# Shaping a minibinder against a ricin B lectin domain

The target is a ricin B lectin domain-containing protein from Pseudomonadota. Its site combines strands and loops near the start of the chain with a largely hydrophobic helix near the end. The binder has 66 residues in four helices.

Target sequence: MSTQQKIIQWQLNTSFAIGVPDQISGSPLVLSKISGGRNAIWDVDLAKNVILLTASGNTLAIDFANGQAGNQVPLVLSPYNGTPTPTQQWSFLIKGGYITSLANTSLVIDVKSRVATDGQPIWGYTFNGSPAQQWKAYDPFAALALIENEAAEPA

Starting binder: SDDDDDDFLRRFNALANDQGDIIAVIARDPAIALYYLKFLLRQEGGLTPEQVARTRRLMRRLERRQ

A model of the two together, with the target as the first chain:
């Protein structure tokens, strides 16, 4: 297993992450408050370049709607059987700080209209380097070890 | 009610952007840490039973030190 659990945090407003309202195929990716109840923990597989919903048991991947990469195309969950389609493949490395489609490397994950609203649509969009396209992935459980150490070390 | 969530999220965002390391922010501020641990427990199906138990245990420990 080369997957790592991540919260994928929006850099324009770090109180939001990539999440989904439902754990089903076709569910749209939306901006999700870290105070809400939407699933926002992903298994990132760097060997296969897929981003899988942990709560689905890694059976649902981030994809373009209808499996067709394009500018302004909504992102959704789609079934993943262990072999990705091209539109299910993403790279965090081609453009550092961006999540780039391997189906079309001019496209990145972007927040529609740059609006920091709970439930705002997330889509594929032509790369422009704006903060609306910038993401940082972090291990949601790394903080637990640090909290444990800080609580054990009085000032 | 929880209208405080939006105010807390603004504070969280400001501290995280200021320090550039969200993990460090969460770890050092007990109020932020408690809020974050509650967020983790809301991730339906996203935590294993072991992760749930660890998160709850840590929440109780932080609450006792308040």
């Amino acid at each position: 297993m080369s997957t790592q659990q991540k919260i994928i945090q929006w850099q324009l407003n770090t109180s939001f992450a990539i999440g989904v309202p439902d754990q089903i195929s076709g569910s749209p990716l939306v901006l999700s408050k870290i105070s809400g109840g939407r699933n926002a923990i992903w298994d990132v597989d760097l060997a296969k370049n897929v981003i899988l919903l942990t709560a689905s048991g890694n059976t649902l991947a981030i994809d373009f709607a209808n499996g067709q990469a394009g500018n302004q195309v909504p992102l959704v969950l789609s079934p993943y059987n262990g072999t990705p389609t091209p539109t299910q493949q993403w790279s965090f490395l081609i453009k550092g700080g961006y999540i780039t489609s391997l189906a079309n490397t001019s496209l990145v994950i972007d927040v529609k209209s740059r609006v920091a609203t709970d439930g705002q649509p997330i889509w594929g969009y032509t790369f422009n380097g704006s903060p609306a396209q910038q993401w940082k992935a972090y291990d949601p459980f790394a903080a637990l070890a640090l909290i444990e150490n800080e609580a054990a070390e009085p000032a | 009610s929880d209208d405080d969530d939006d105010d807390f999220l603004r504070r969280f965002n400001a501290l995280a952007n200021d320090q550039g390391d969200i993990i460090a922010v969460i770890a050092r501020d007990p109020a932020i840490a408690l809020y974050y641990l509650k967020f983790l427990l809301r991730q339906e199906g996203g935590l294993t039973p072991e992760q749930v138990a660890r998160t709850r245990r840590l929440m109780r420990r932080l609450e006792r030190r308040q």

Every structure and outcome here comes from comparing computer predictions, not from measurement. Each round mutates the working design, the best so far. Mutations are always in the binder, and target residues are identified as such.

## Helix 2 and the loop after helix 3

Q: N13 hydrogen-bonds to target T14, I26 rests on target A143, and R42 bonds to target S35's backbone. Is N13Q+I26Y+R42S expected to enhance or reduce affinity?

A: It is expected to reduce it greatly, leaving no reliable binding mode. With three contact positions changed together, the cause is unresolved.

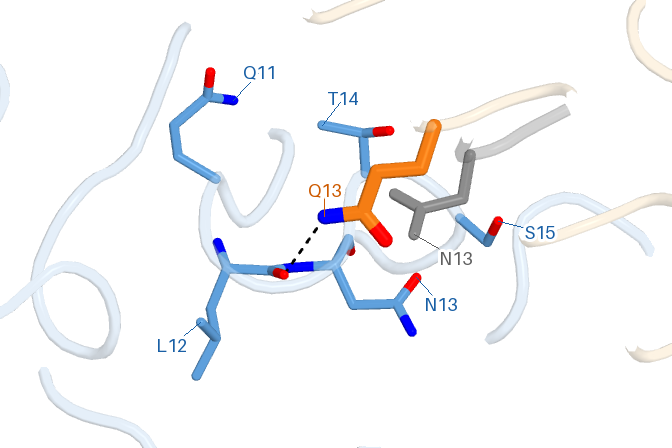
N13Q near target T14, with the old side chain gray, the new one orange and target residues blue. Throughout, dashed lines are the polar contacts of just the one model drawn; a bond that most other predictions lack is treated as absent in the text.

Q: I23 touches target Y138, A142, A143 and L146, R42 bonds to target S35, and R65 to target A151. Is I23T+R42K+R65K likely to strengthen binding?

A: Yes, likely, and this becomes the working design. T23 keeps all but the Y138 contact, K42 preserves its hydrogen bond, and K65 only grazes the target. These contacts do not explain the gain.

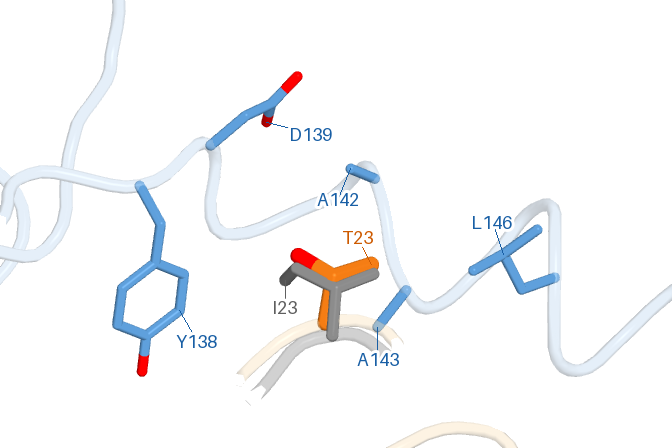
I23T beside target A142, A143 and L146.

Q: Q43, in the loop after helix 3, hydrogen-bonds to the backbone of target R38 and A40. R54 forms a salt bridge with target E148. What is Q43N+R54T likely to do to binding?

A: Likely diminish it sharply, and the model cannot place the binder convincingly. Both replacements may be too short to reach, and threonine lacks the charge.

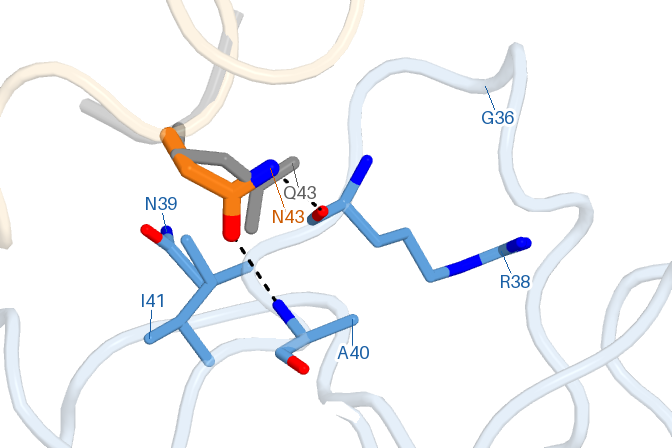
Q43N beside target R38, A40 and I41.

Q: D7 has no lasting contact, I22 touches target Q9 and Y138, and G45 brushes target T54 and A55. We need a binder at least as good as the working design. Does D7E+I22P+G45A clear that bar?

A: No, it is predicted to fall short. P22 meets target K136 and Y138, while E7 and A45 contribute little. Elsewhere, T23 leaves target L146 and R61 loses a hydrogen bond to target E148, which may account for the drop.

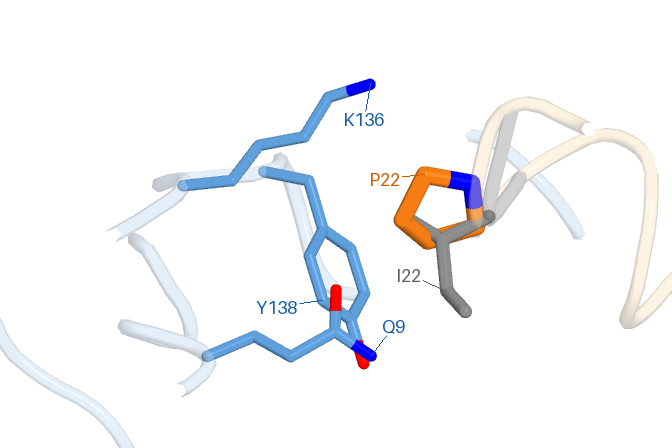
I22P near target Q9, K136 and Y138.

Q: Besides its hydrogen bonds, Q43 lies against target I41. Is Q43R alone expected to raise or lower affinity?

A: It is expected to lower it drastically, with no credible complex. Glutamine's neutral amide can both donate and accept hydrogen bonds, and probably fits this target loop in a way the longer, charged arginine cannot.

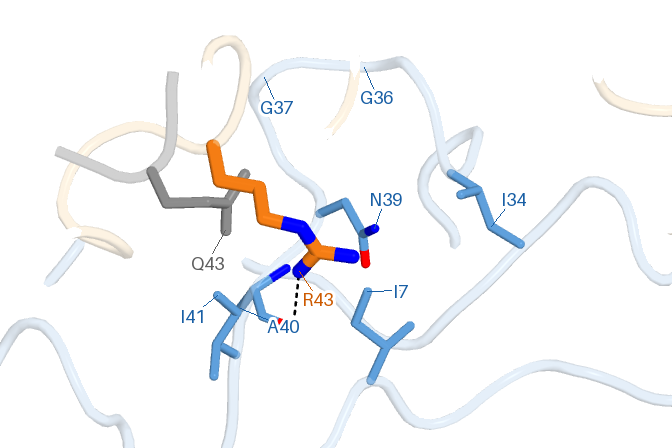
Q43R among target G37, N39, A40 and I41.

## The aromatic and hydrophobic contacts

Q: F12 covers target T14 and I34, L47 touches target F141, and R54 pairs with target E148. Is F12D+L47Y+R54F likely to strengthen binding?

A: No, it probably weakens it severely, and the binder's placement becomes uncertain. Putting charge against a nonpolar residue, enlarging L47 or removing the salt bridge could each contribute.

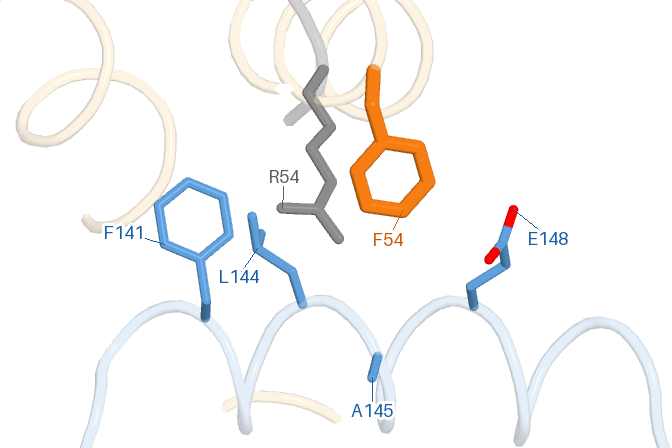
R54F beside target F141, L144 and E148.

Q: N13, K42 and Q43 hydrogen-bond to target T14, S35 and the R38–A40 stretch, respectively. What is N13A+K42A+Q43N likely to do?

A: Likely diminish binding greatly, with no dependable arrangement. Alanine side chains cannot hydrogen-bond, and asparagine has less reach, so several polar anchors may go at once.

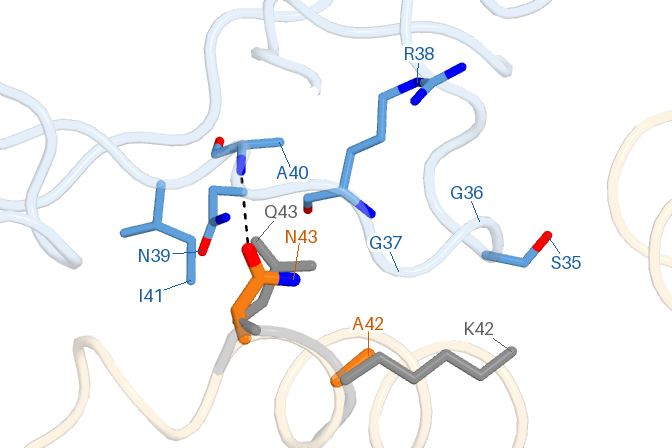
Q43N and K42A along target S35 to I41.

Q: F8 and F12 both lean on target I34, and L40 on target F141. Does F8W+F12I+L40F at least match the working design?

A: No, it is predicted to fall far short, without a trustworthy fit. All three positions stay hydrophobic, which suggests that shape matters too.

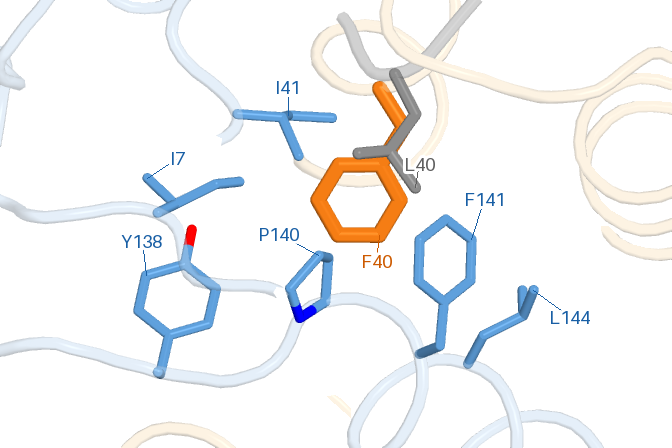
L40F near target P140, F141 and L144.

Q: T23 sits against target A142, A143 and L146. Is T23L expected to enhance or reduce affinity?

A: It is expected to reduce it. L23 trades target A142 for Y138, and nearby binder residues gain packing, but R61 loses its bond to target E148. This spot may prefer a compact side chain branched near the backbone, as threonine and isoleucine are.

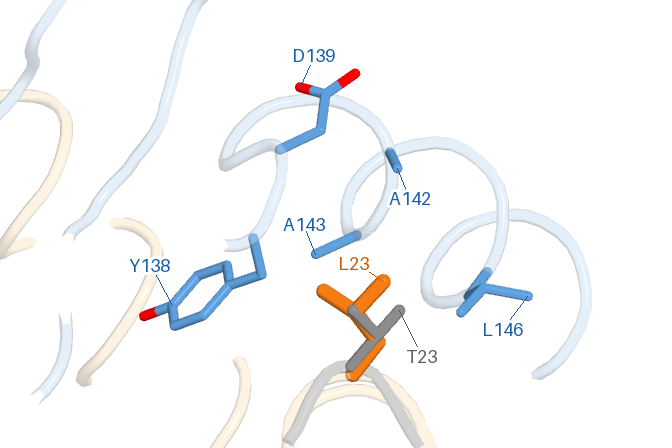
T23L beside target Y138, A143 and L146.

Q: I22 touches target Q9 and Y138, while loop residue G46 skims target I41, T54 and A55. Is I22P+G46A likely to strengthen binding?

A: Yes, likely, and both mutations enter the working design. A46 now nestles against those three target residues, and P22 adds target K136. The new methyl may fill a gap, and proline suits the start of a helix. Neither is tested alone, and I22P also appeared in a weaker combination.

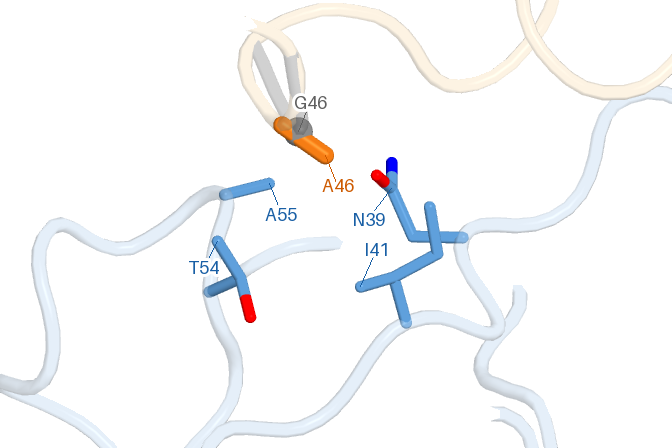
G46A facing target I41, T54 and A55.

## Helix 1 and the binder's loops

Q: Binder N13 hydrogen-bonds to target T14, and E44's backbone to target Q23. What is N13H+E44D likely to do to binding?

A: Likely next to nothing, so the working design stays. Histidine reproduces asparagine's hydrogen bonds, and D44 keeps the backbone bond, which presumably depends little on side-chain length.

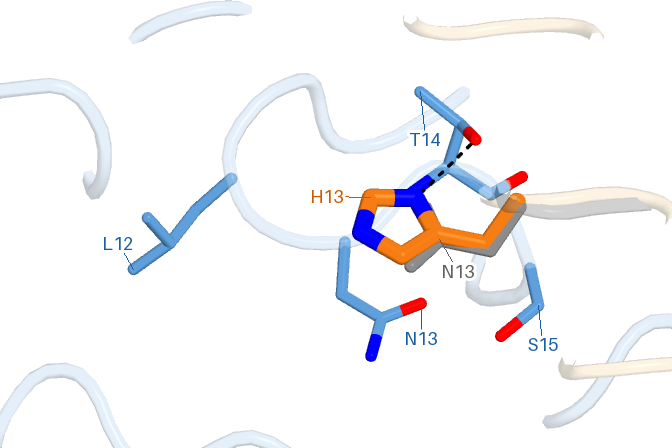
N13H beside target N13 and T14.

Q: F12 touches target T14, S15 and I34, and A46 meets target I41, T54 and A55. Does F12Y+A46G reach the working design's standard?

A: No, it is predicted to fall short. Y12 gains a hydrogen bond to target Q9 but leaves target S15, and G46 makes only faint contact. That is consistent with a useful methyl at 46, though tyrosine could also be responsible.

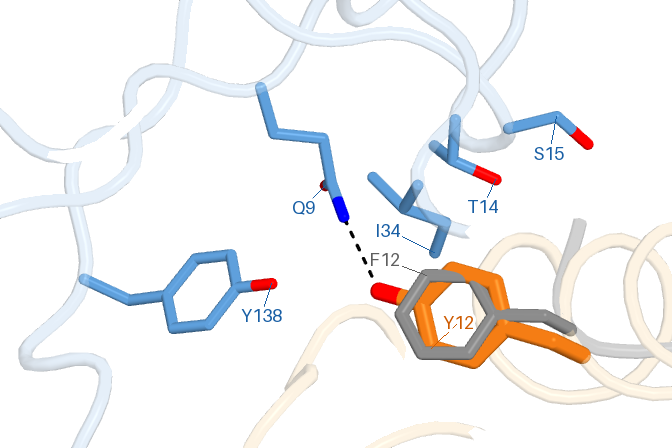
F12Y among target Q9, T14, S15 and I34.

Q: L9 lies on target S15, K33 and S35, F12 on target I34, and Q43 bonds to target R38 and A40. Is L9H+F12S+Q43L expected to raise or lower affinity?

A: It is expected to lower it steeply, with no well-defined complex. Helix 1 probably loses nonpolar packing, and leucine cannot supply glutamine's hydrogen bonds.

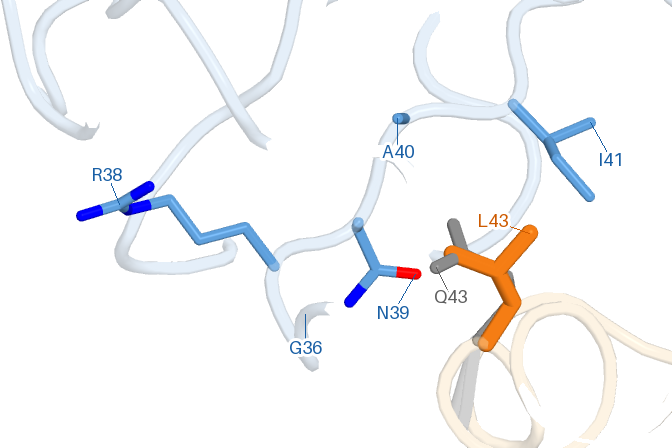
Q43L, laid onto the earlier design's pose, beside target R38, A40 and I41.

Q: G20, in the loop before helix 2, hydrogen-bonds through its backbone to target K136. Is G20Q likely to strengthen binding?

A: No, it probably weakens it. Q20 loses the bond and hardly reaches that lysine. Glycine may permit a backbone turn that glutamine resists.

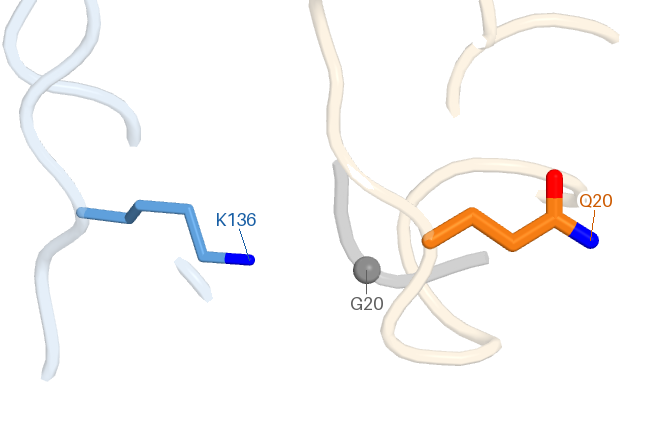
G20Q near target K136.

## Helices 1 and 4

Q: D5 brushes target S35, N17 brushes target Q11 and T14, and L58 packs against target L144, I147 and E148. What is D5P+N17D+L58M likely to do?

A: Likely diminish binding greatly. P5 remains peripheral, D17 has no stable contact, and M58 leaves target L144. Such modest changes do not readily explain so large a drop.

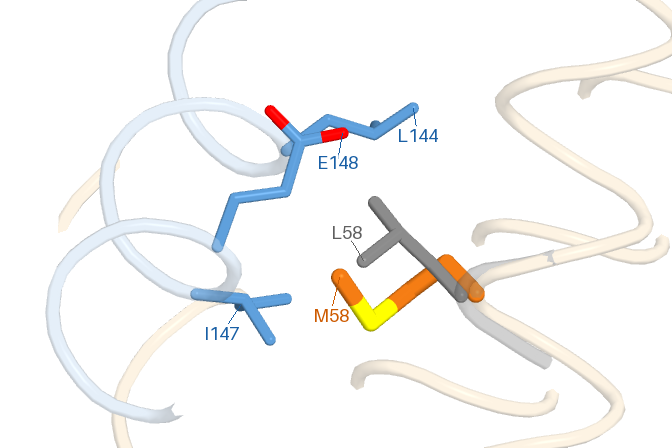
L58M beside target L144, I147 and E148.

Q: K42 bonds to target S35's backbone and touches target G37, while L58 rests on the target's final helix. Is K42Y+L58Y at least as good as the working design?

A: No, it is predicted to fall far short. Y42 keeps target G37 but loses the hydrogen bond, and Y58 loses target L144. Either loss could matter.

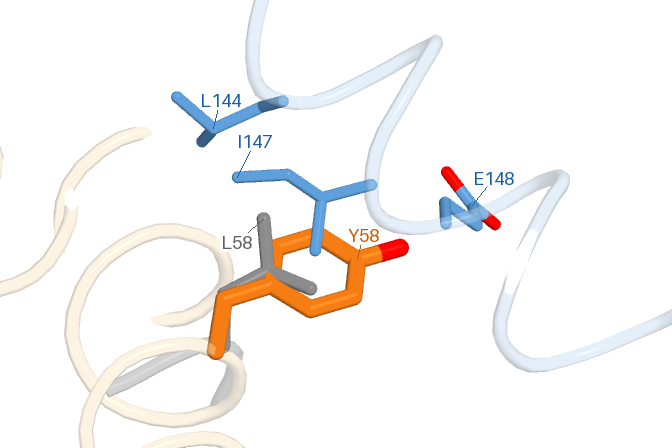
L58Y beside target L144, I147 and E148.

Q: L58 spans target L144, I147 and E148. Is L58H alone expected to enhance or reduce affinity?

A: It is expected to do neither, and leucine stays. H58 keeps all three neighbors and hydrogen-bonds to target E148, perhaps offsetting its lower hydrophobicity. Unlike methionine and tyrosine in their combinations, it retains target L144.

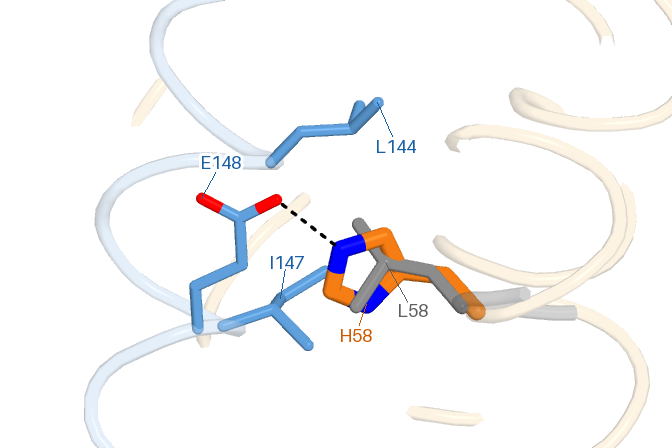
L58H beside target L144, I147 and E148.

Q: A16, on helix 1, rests against target T14. Is A16T likely to strengthen binding?

A: Yes, likely, and it joins the working design. T16 hydrogen-bonds to target T14, as N17's backbone now does, although L58 leaves target I147. The small hydroxyl-bearing side chain probably helps by extending the polar network beside binder N13.

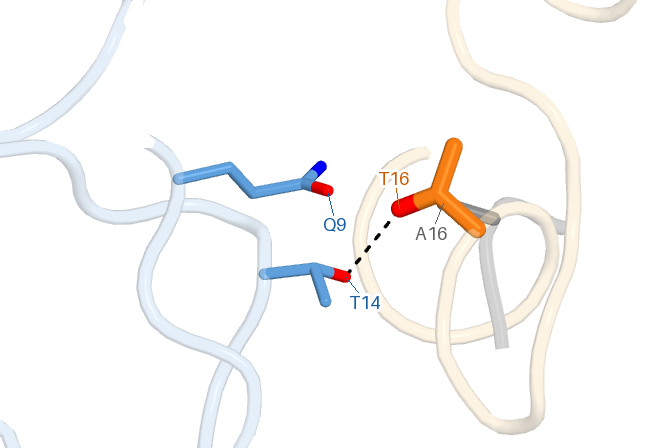
A16T near target Q9 and T14.

Q: L40 touches target F141, while R54 and L58 both meet target L144 and E148. What is L40K+R54H+L58K likely to do to binding?

A: Likely diminish it severely, and no convincing complex emerges. The lysines would bring charge to a hydrophobic surface, and histidine is probably too short and weakly charged for the salt bridge.

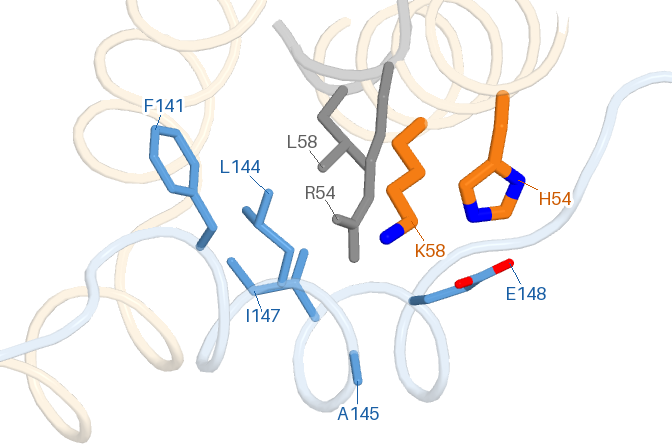
L58K and R54H facing target F141, L144 and E148.

## The whole interface

The best design carries A16T+I22P+T23's parent mutation I23T, together with R42K+G46A+R65K. Its interface is confidently modelled, and it is predicted to bind far better than the start.

Final binder: SDDDDDDFLRRFNALTNDQGDPTAVIARDPAIALYYLKFLLKQEGALTPEQVARTRRLMRRLERKQ

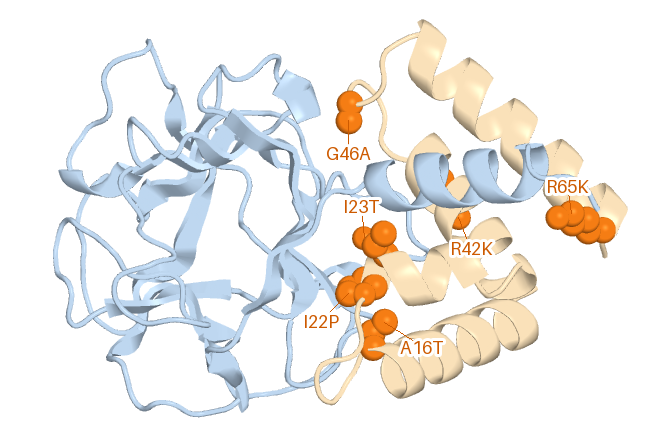
The final complex, with the target pale blue, the binder pale orange and side chains that differ from the start as orange spheres.

The predictions favor hydrophobic side chains at two patches: binder F8, L9, F12 and F39 around target I34, and binder L37, L40, L47 and L58 along target F141 and L144. Histidine is tolerated at 58.

They also favor well-placed polar groups: glutamine at 43, asparagine or histidine at 13, and threonine at 16. The better designs keep lysine or arginine at 42 for target S35's backbone, and arginine at 54 for target E148. Compact residues suit the remaining spots, with glycine at 20, threonine at 23 and, less certainly, alanine at 46.

The clearest changes to avoid, each tested alone, are Q43R, G20Q and T23L. The combined mutations further caution against any other replacement of Q43, loss of the salt bridge, and charge or extra bulk in the hydrophobic patches.